A minibinder for a Rok winged helix domain

The target was the Repressor Rok winged helix domain-containing protein from Priestia.

Target sequence: MTRERTILLKKLEKLNQYEQNVLEEIQEERNALKKRLKDLDYIEGRHFVPSHVTINRTSHKKMEAYYEATQLLKNNPEKVFLAKEITAHVEQETGYKISQFAYFYKKLQEIDPNITRIRRGCYGYKSEKSTW

Starting binder sequence: SEKEELLREKRESVKASKKMLKKIADDESLSKAQKIKEAEKMEEAILEMIQLDMEEYSKESPEDVKEVAKKNAEVWKIVQKDVKEFKKAIKAQ

Modelled complex:
Amino acid sequence: MTRERTILLKKLEKLNQYEQNVLEEIQEERNALKKRLKDLDYIEGRHFVPSHVTINRTSHKKMEAYYEATQLLKNNPEKVFLAKEITAHVEQETGYKISQFAYFYKKLQEIDPNITRIRRGCYGYKSEKSTW
Amino acid sequence: SEKEELLREKRESVKASKKMLKKIADDESLSKAQKIKEAEKMEEAILEMIQLDMEEYSKESPEDVKEVAKKNAEVWKIVQKDVKEFKKAIKAQ
Repeated sequence: MTRERTILLKKLEKLNQYEQNVLEEIQEERNALKKRLKDLDYIEGRHFVPSHVTINRTSHKKMEAYYEATQLLKNNPEKVFLAKEITAHVEQETGYKISQFAYFYKKLQEIDPNITRIRRGCYGYKSEKSTW
Repeated sequence: SEKEELLREKRESVKASKKMLKKIADDESLSKAQKIKEAEKMEEAILEMIQLDMEEYSKESPEDVKEVAKKNAEVWKIVQKDVKEFKKAIKAQ
């Protein structure tokens, strides 16, 4: 492995880490704002709602699921994945159980338009390296 | 057969849609408006997938197209009804 290849791979890894951190920070800020609004509802006389429930864990796992599915496809552009393979991978890596794949796929396309349905039940990442 | 598996997958799609609507309803990080928007997005995604399935099957045989189209119409009607009821329930909260 050349020194240049090693440097480029390390830089790519850092960019992937940065992207995930930014996505997490955005979601944490959104969740903090929602919590603040809920606290204001309680102060304004809306009572008897447990405020310490960790509502944001589901949203965090969902964001991780989108990231893991995107990376699986993006890092293997020469491969064709079955919907069940993507579902299993996401559940294994994040614990998030995909309920409706059509909906999940739509969200993936919004995140990365190169994510493509090749044919029924088959998905891939559109790039110059795609064999499909 | 491949047709039998496709028809089974259509039945499973209705069940999956009901599960996803429950997850959306139970997601306390979403406002009422966001829950409605996500349910509509799910409905749209299912319709798009049905349309793509039909495009693929139109190439295979006219008899398979008719039975698959009938099943897709049934699935679509159920999903539309479930989303409509979901939106009504969320608005009433």

Every structure and every change in binding described here was predicted, and none was measured.

The first candidate carried E56D, which was predicted to bind more tightly than the starting sequence. The shorter acid gave up packing against the target's R119 and R120, but kept the salt bridge to R117 and the hydrogen bond to the R120 backbone. Binder L52 also gained a backbone hydrogen bond to target R117, so the helix may have settled more snugly. This became the parent sequence.

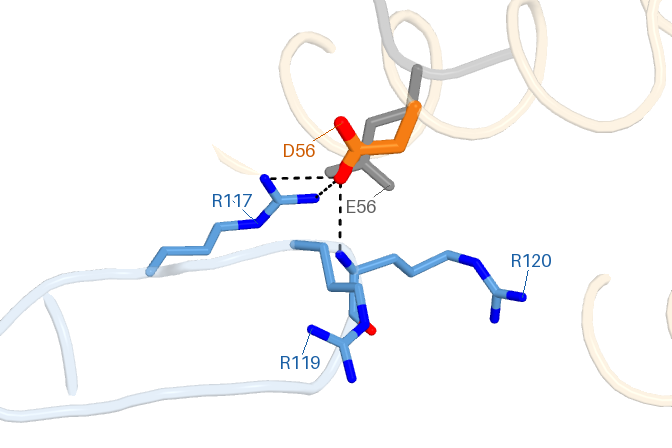
E56D beside target R117, R119 and R120, with the old side chain gray, the new one orange and target residues blue. In every panel, a dashed line is a polar contact in that particular model; some don't hold up in repeat predictions, and the text doesn't count them.

Next came D56T, which sharply weakened predicted affinity and left no reliable placement on the target. Threonine has no charge with which to replace the aspartate's salt bridge to target R117, a likely reason for the loss.

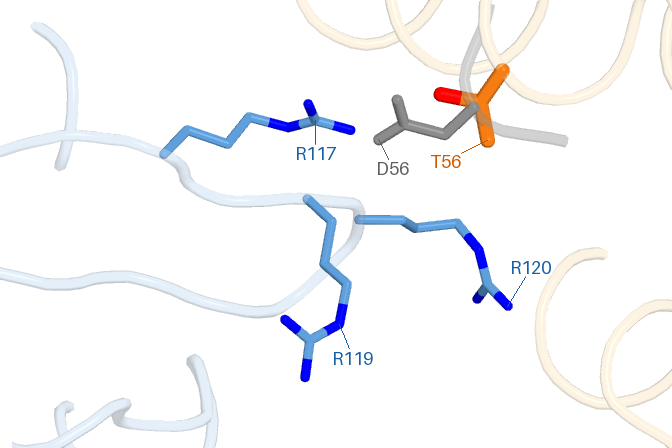
D56T, overlaid on the earlier pose, with target R117, R119 and R120.

In simulations, the E2A and E44D variant was predicted to bind about as favorably as the parent sequence. The binder lost a salt bridge from E2 to target R120 and a faint contact from E44 to target K106. Neither appeared essential, but the mutations were not kept.

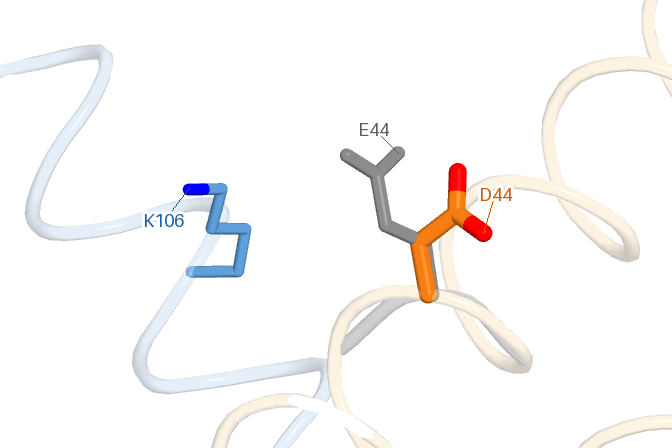
E44D beside target K106.

L52V with D53V left the design a much weaker predicted binder, with no dependable pose. L52 had lain against target R117, while D53 had formed a salt bridge with it and touched R120. Valine is short, uncharged and a poor helix former, so either mutation could have been responsible.

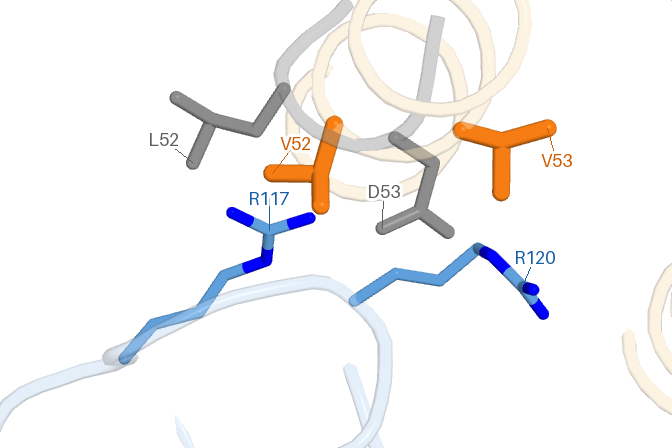
L52V and D53V, overlaid on the earlier pose, with target R117 and R120.

E44K with L52A, compared with the parent sequence, produced far looser computed binding and an uncertain placement. Alanine removed most of the side chain that had rested on target R117, and lysine put a positive charge near target K106. Their effects could not be separated.

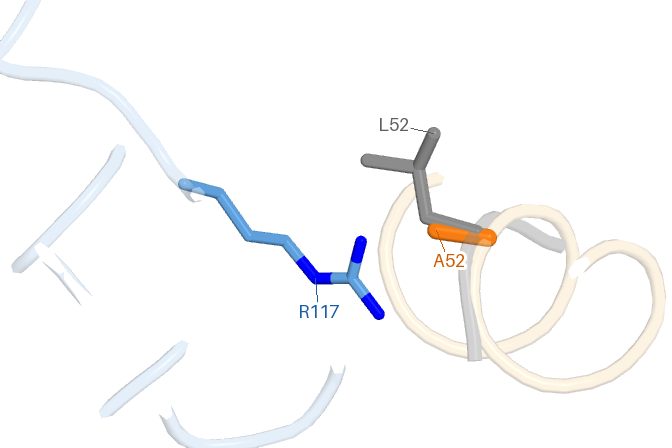
L52A, overlaid on the earlier pose, with target R117.

Then we come to I46A, which greatly reduced predicted affinity and left the complex unresolved. The isoleucine had nestled against target Q100. Alanine was probably too small to fill that space or to support the surrounding binder residues.

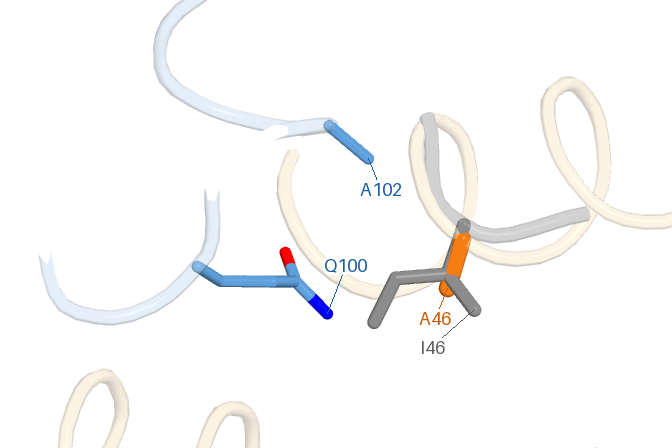
I46A beside target Q100 and A102.

In the modelled complex, the E60N variant bound far less favorably than the parent sequence and found no convincing position. E60 had only grazed target R120, so the contacts did not explain so large a loss, although removing a negative charge near arginines may have mattered.

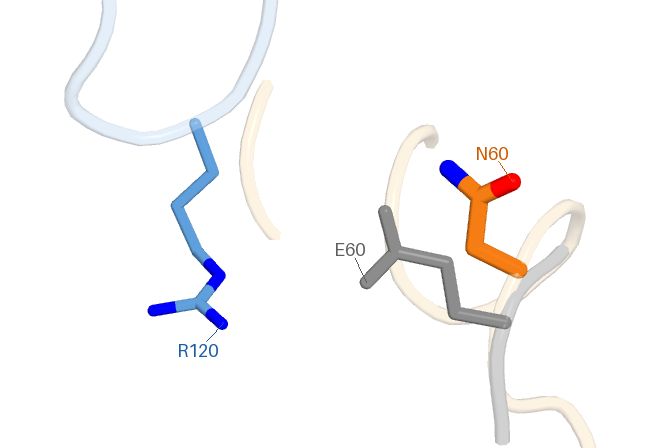
E60N, overlaid on the earlier pose, with target R120.

D56Y made the design a far weaker binder in the prediction, again without a trustworthy pose. Tyrosine, like threonine, could not replace the salt bridge to target R117. With both a small and a large neutral residue failing here, charge looked like the common factor.

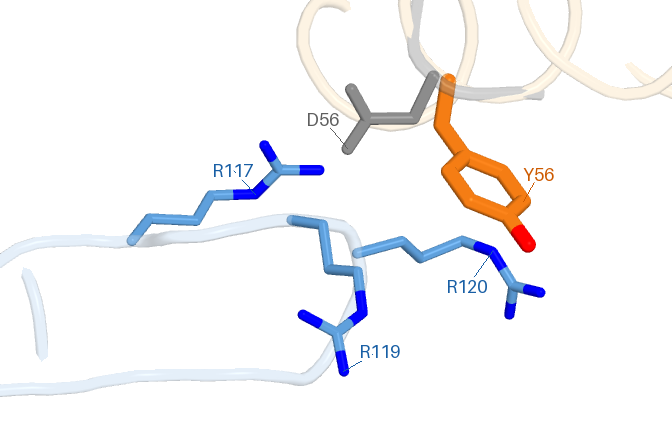
D56Y, overlaid on the earlier pose, with target R117, R119 and R120.

K23Q with A45L gave much looser predicted binding than the parent sequence, and no clear docking arrangement. K23 had made hydrogen bonds to target S99 and the K97 backbone, while A45 had sat against target A102 and K106. Glutamine may have lacked the reach, or leucine may have crowded a tight spot.

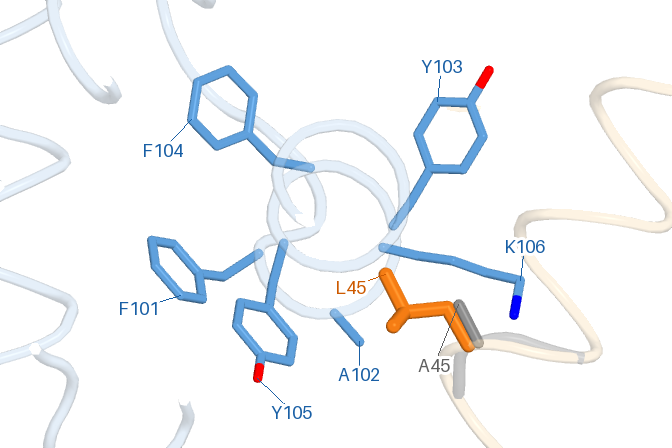
A45L, overlaid on the earlier pose, with target F101, A102, Y103, F104, Y105 and K106.

E44D on its own left predicted affinity about where it was. The glutamate had brushed target K106, and the aspartate brushed target K14 instead. Both contacts were marginal, and the parent sequence stayed as it was.

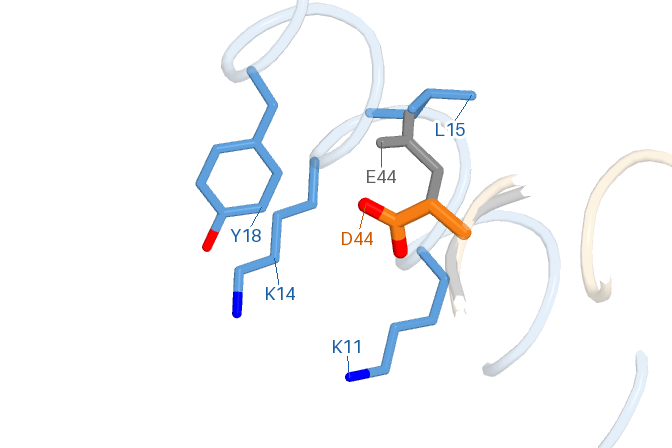
E44D, with the old binder overlaid on the new pose, near target K11, K14, L15 and Y18.

The E38M variant was expected, from simulations of the complex, to bind much less favorably than the parent sequence. E38 had supplied a hydrogen bond to target Y103 and a salt bridge to K107. Methionine lost both, and the binder moved to a different pose, with M38 against target Y67, T70 and I111. The glutamate had probably helped fix the binder's orientation.

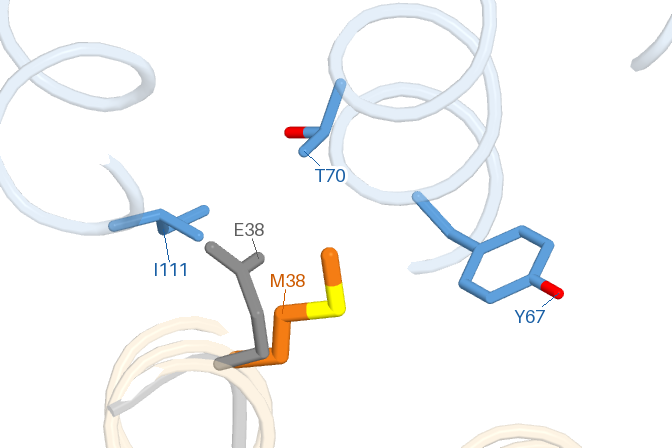
E38M, with the old binder overlaid on the new pose, beside target Y67, T70 and I111.

I46V with W76T yielded a stronger predicted binder, and this became the parent sequence. Valine kept the contact with target Q100, apparently retaining enough bulk where alanine had not. Position 76, on the binder's third helix, had no lasting target contact before or after. The contacts did not explain the gain, and neither mutation could be credited alone.

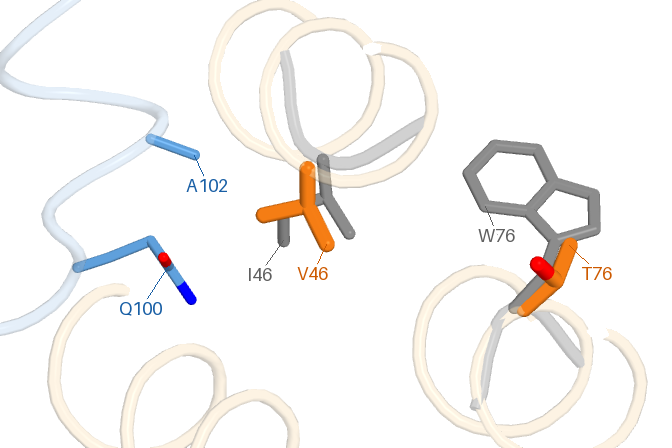
I46V and W76T, with the old binder overlaid on the new pose, and target Q100 and A102.

E38L with M42W produced far looser modelled binding than the parent sequence. The pose shifted: L38 lay against target Y66, Y67 and I111, and W42 met S59 and M63, whereas M42 had touched Q100 and Y103. Losing the polar contacts of E38 may again have been enough, though the bulky tryptophan could have contributed.

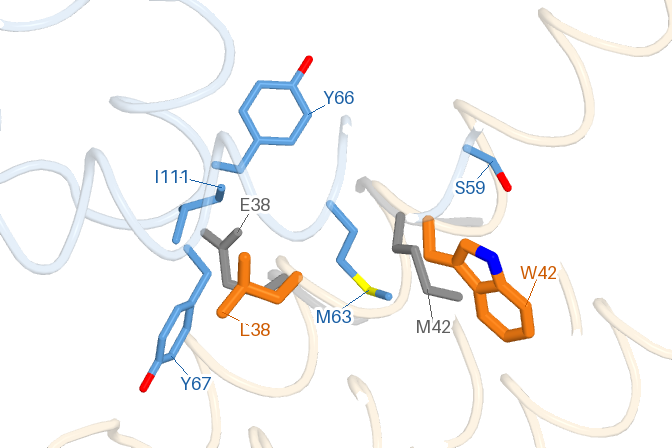
E38L and M42W, with the old binder overlaid on the new pose, beside target S59, M63, Y66, Y67 and I111.

The reversal D56E left computed affinity essentially unchanged. Glutamate kept the salt bridge to target R117 and regained packing against R119 and R120, while binder L52 lost its backbone hydrogen bond. Aspartate's earlier advantage thus did not show in this background, suggesting that charge mattered more than length. The parent sequence kept D56.

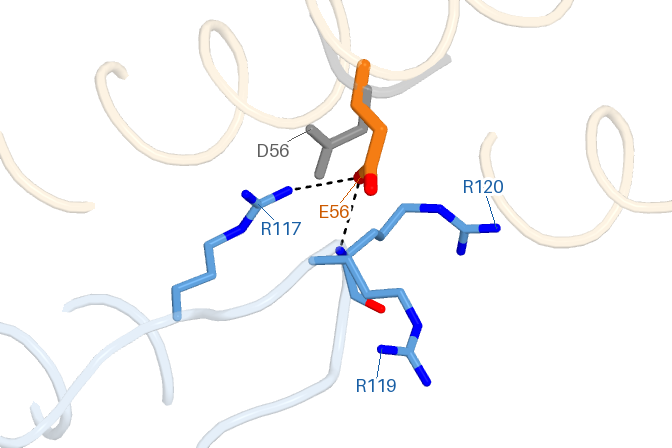
D56E beside target R117, R119 and R120.

In simulations, the M54I and P62N variant was predicted to bind less favorably than the parent sequence. Neither position, one in the binder's second helix and one in the following loop, held a persistent target contact before or after. Any explanation through the binder's own fold remained a guess.

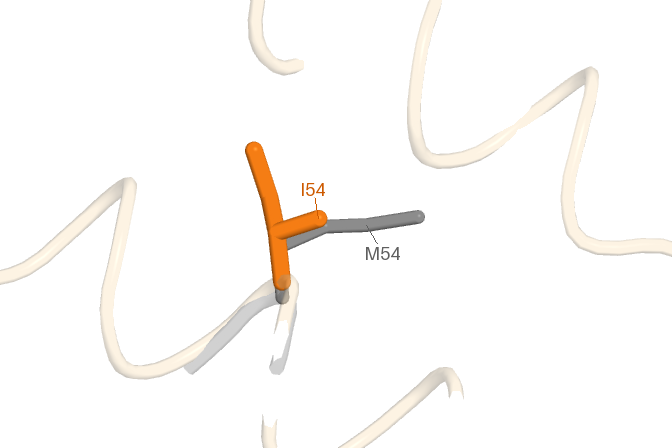
M54I, with the old binder overlaid on the new pose and no target residue close enough to draw.

S29D left the design a stronger predicted binder and was kept. In the parent sequence, this loop serine had made only glancing contact with target S59. Aspartate formed a hydrogen bond to it, and binder K41 gained contact with target K106. A carboxylate is a good hydrogen bond acceptor, and it plausibly secured this edge of the interface.

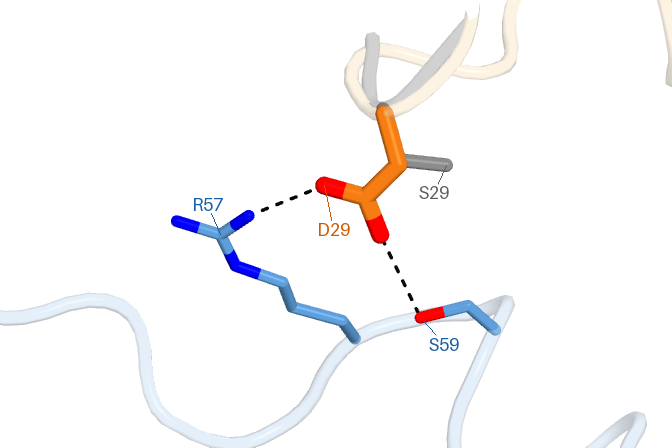
S29D, with the old binder overlaid on the new pose, beside target R57 and S59.

That candidate was the best overall. It carried S29D, I46V, E56D and W76T, and was predicted to bind far better than the starting design, with a confidently modelled interface.

Final binder sequence: SEKEELLREKRESVKASKKMLKKIADDEDLSKAQKIKEAEKMEEAVLEMIQLDMEDYSKESPEDVKEVAKKNAEVTKIVQKDVKEFKKAIKAQ

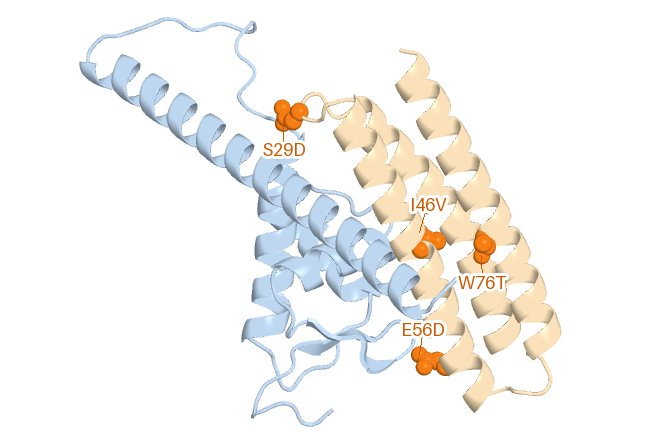
The final complex, with the target pale blue, the binder pale orange and the side chains that differ from the start as orange spheres.

So what does this target want? The predictions favor acidic side chains facing its many basic ones. The clearest cases were aspartate or glutamate at binder position 56, against target R117, and glutamate at 38, against target Y103 and K107. They also favor aspartate at 29 for target S59, and keeping E60. In the final model, binder D53 joined in at target R117, binder D27 paired with target K62, and binder E44 and E48 with target K106.

Between these charges, the predictions favor a close, mostly nonpolar fit. Binder position 46 suited valine or isoleucine against target Q100, with binder M20, M42, A45 and M49 covering the patch around target Q100, A102 and Y103. Binder K23, M42, A45, L52 and D53 seem worth keeping, though each was changed only alongside another mutation, while positions 2 and 44 showed some tolerance. The changes to avoid are neutral residues at 56, hydrophobic ones at 38, asparagine at 60 and alanine at 46.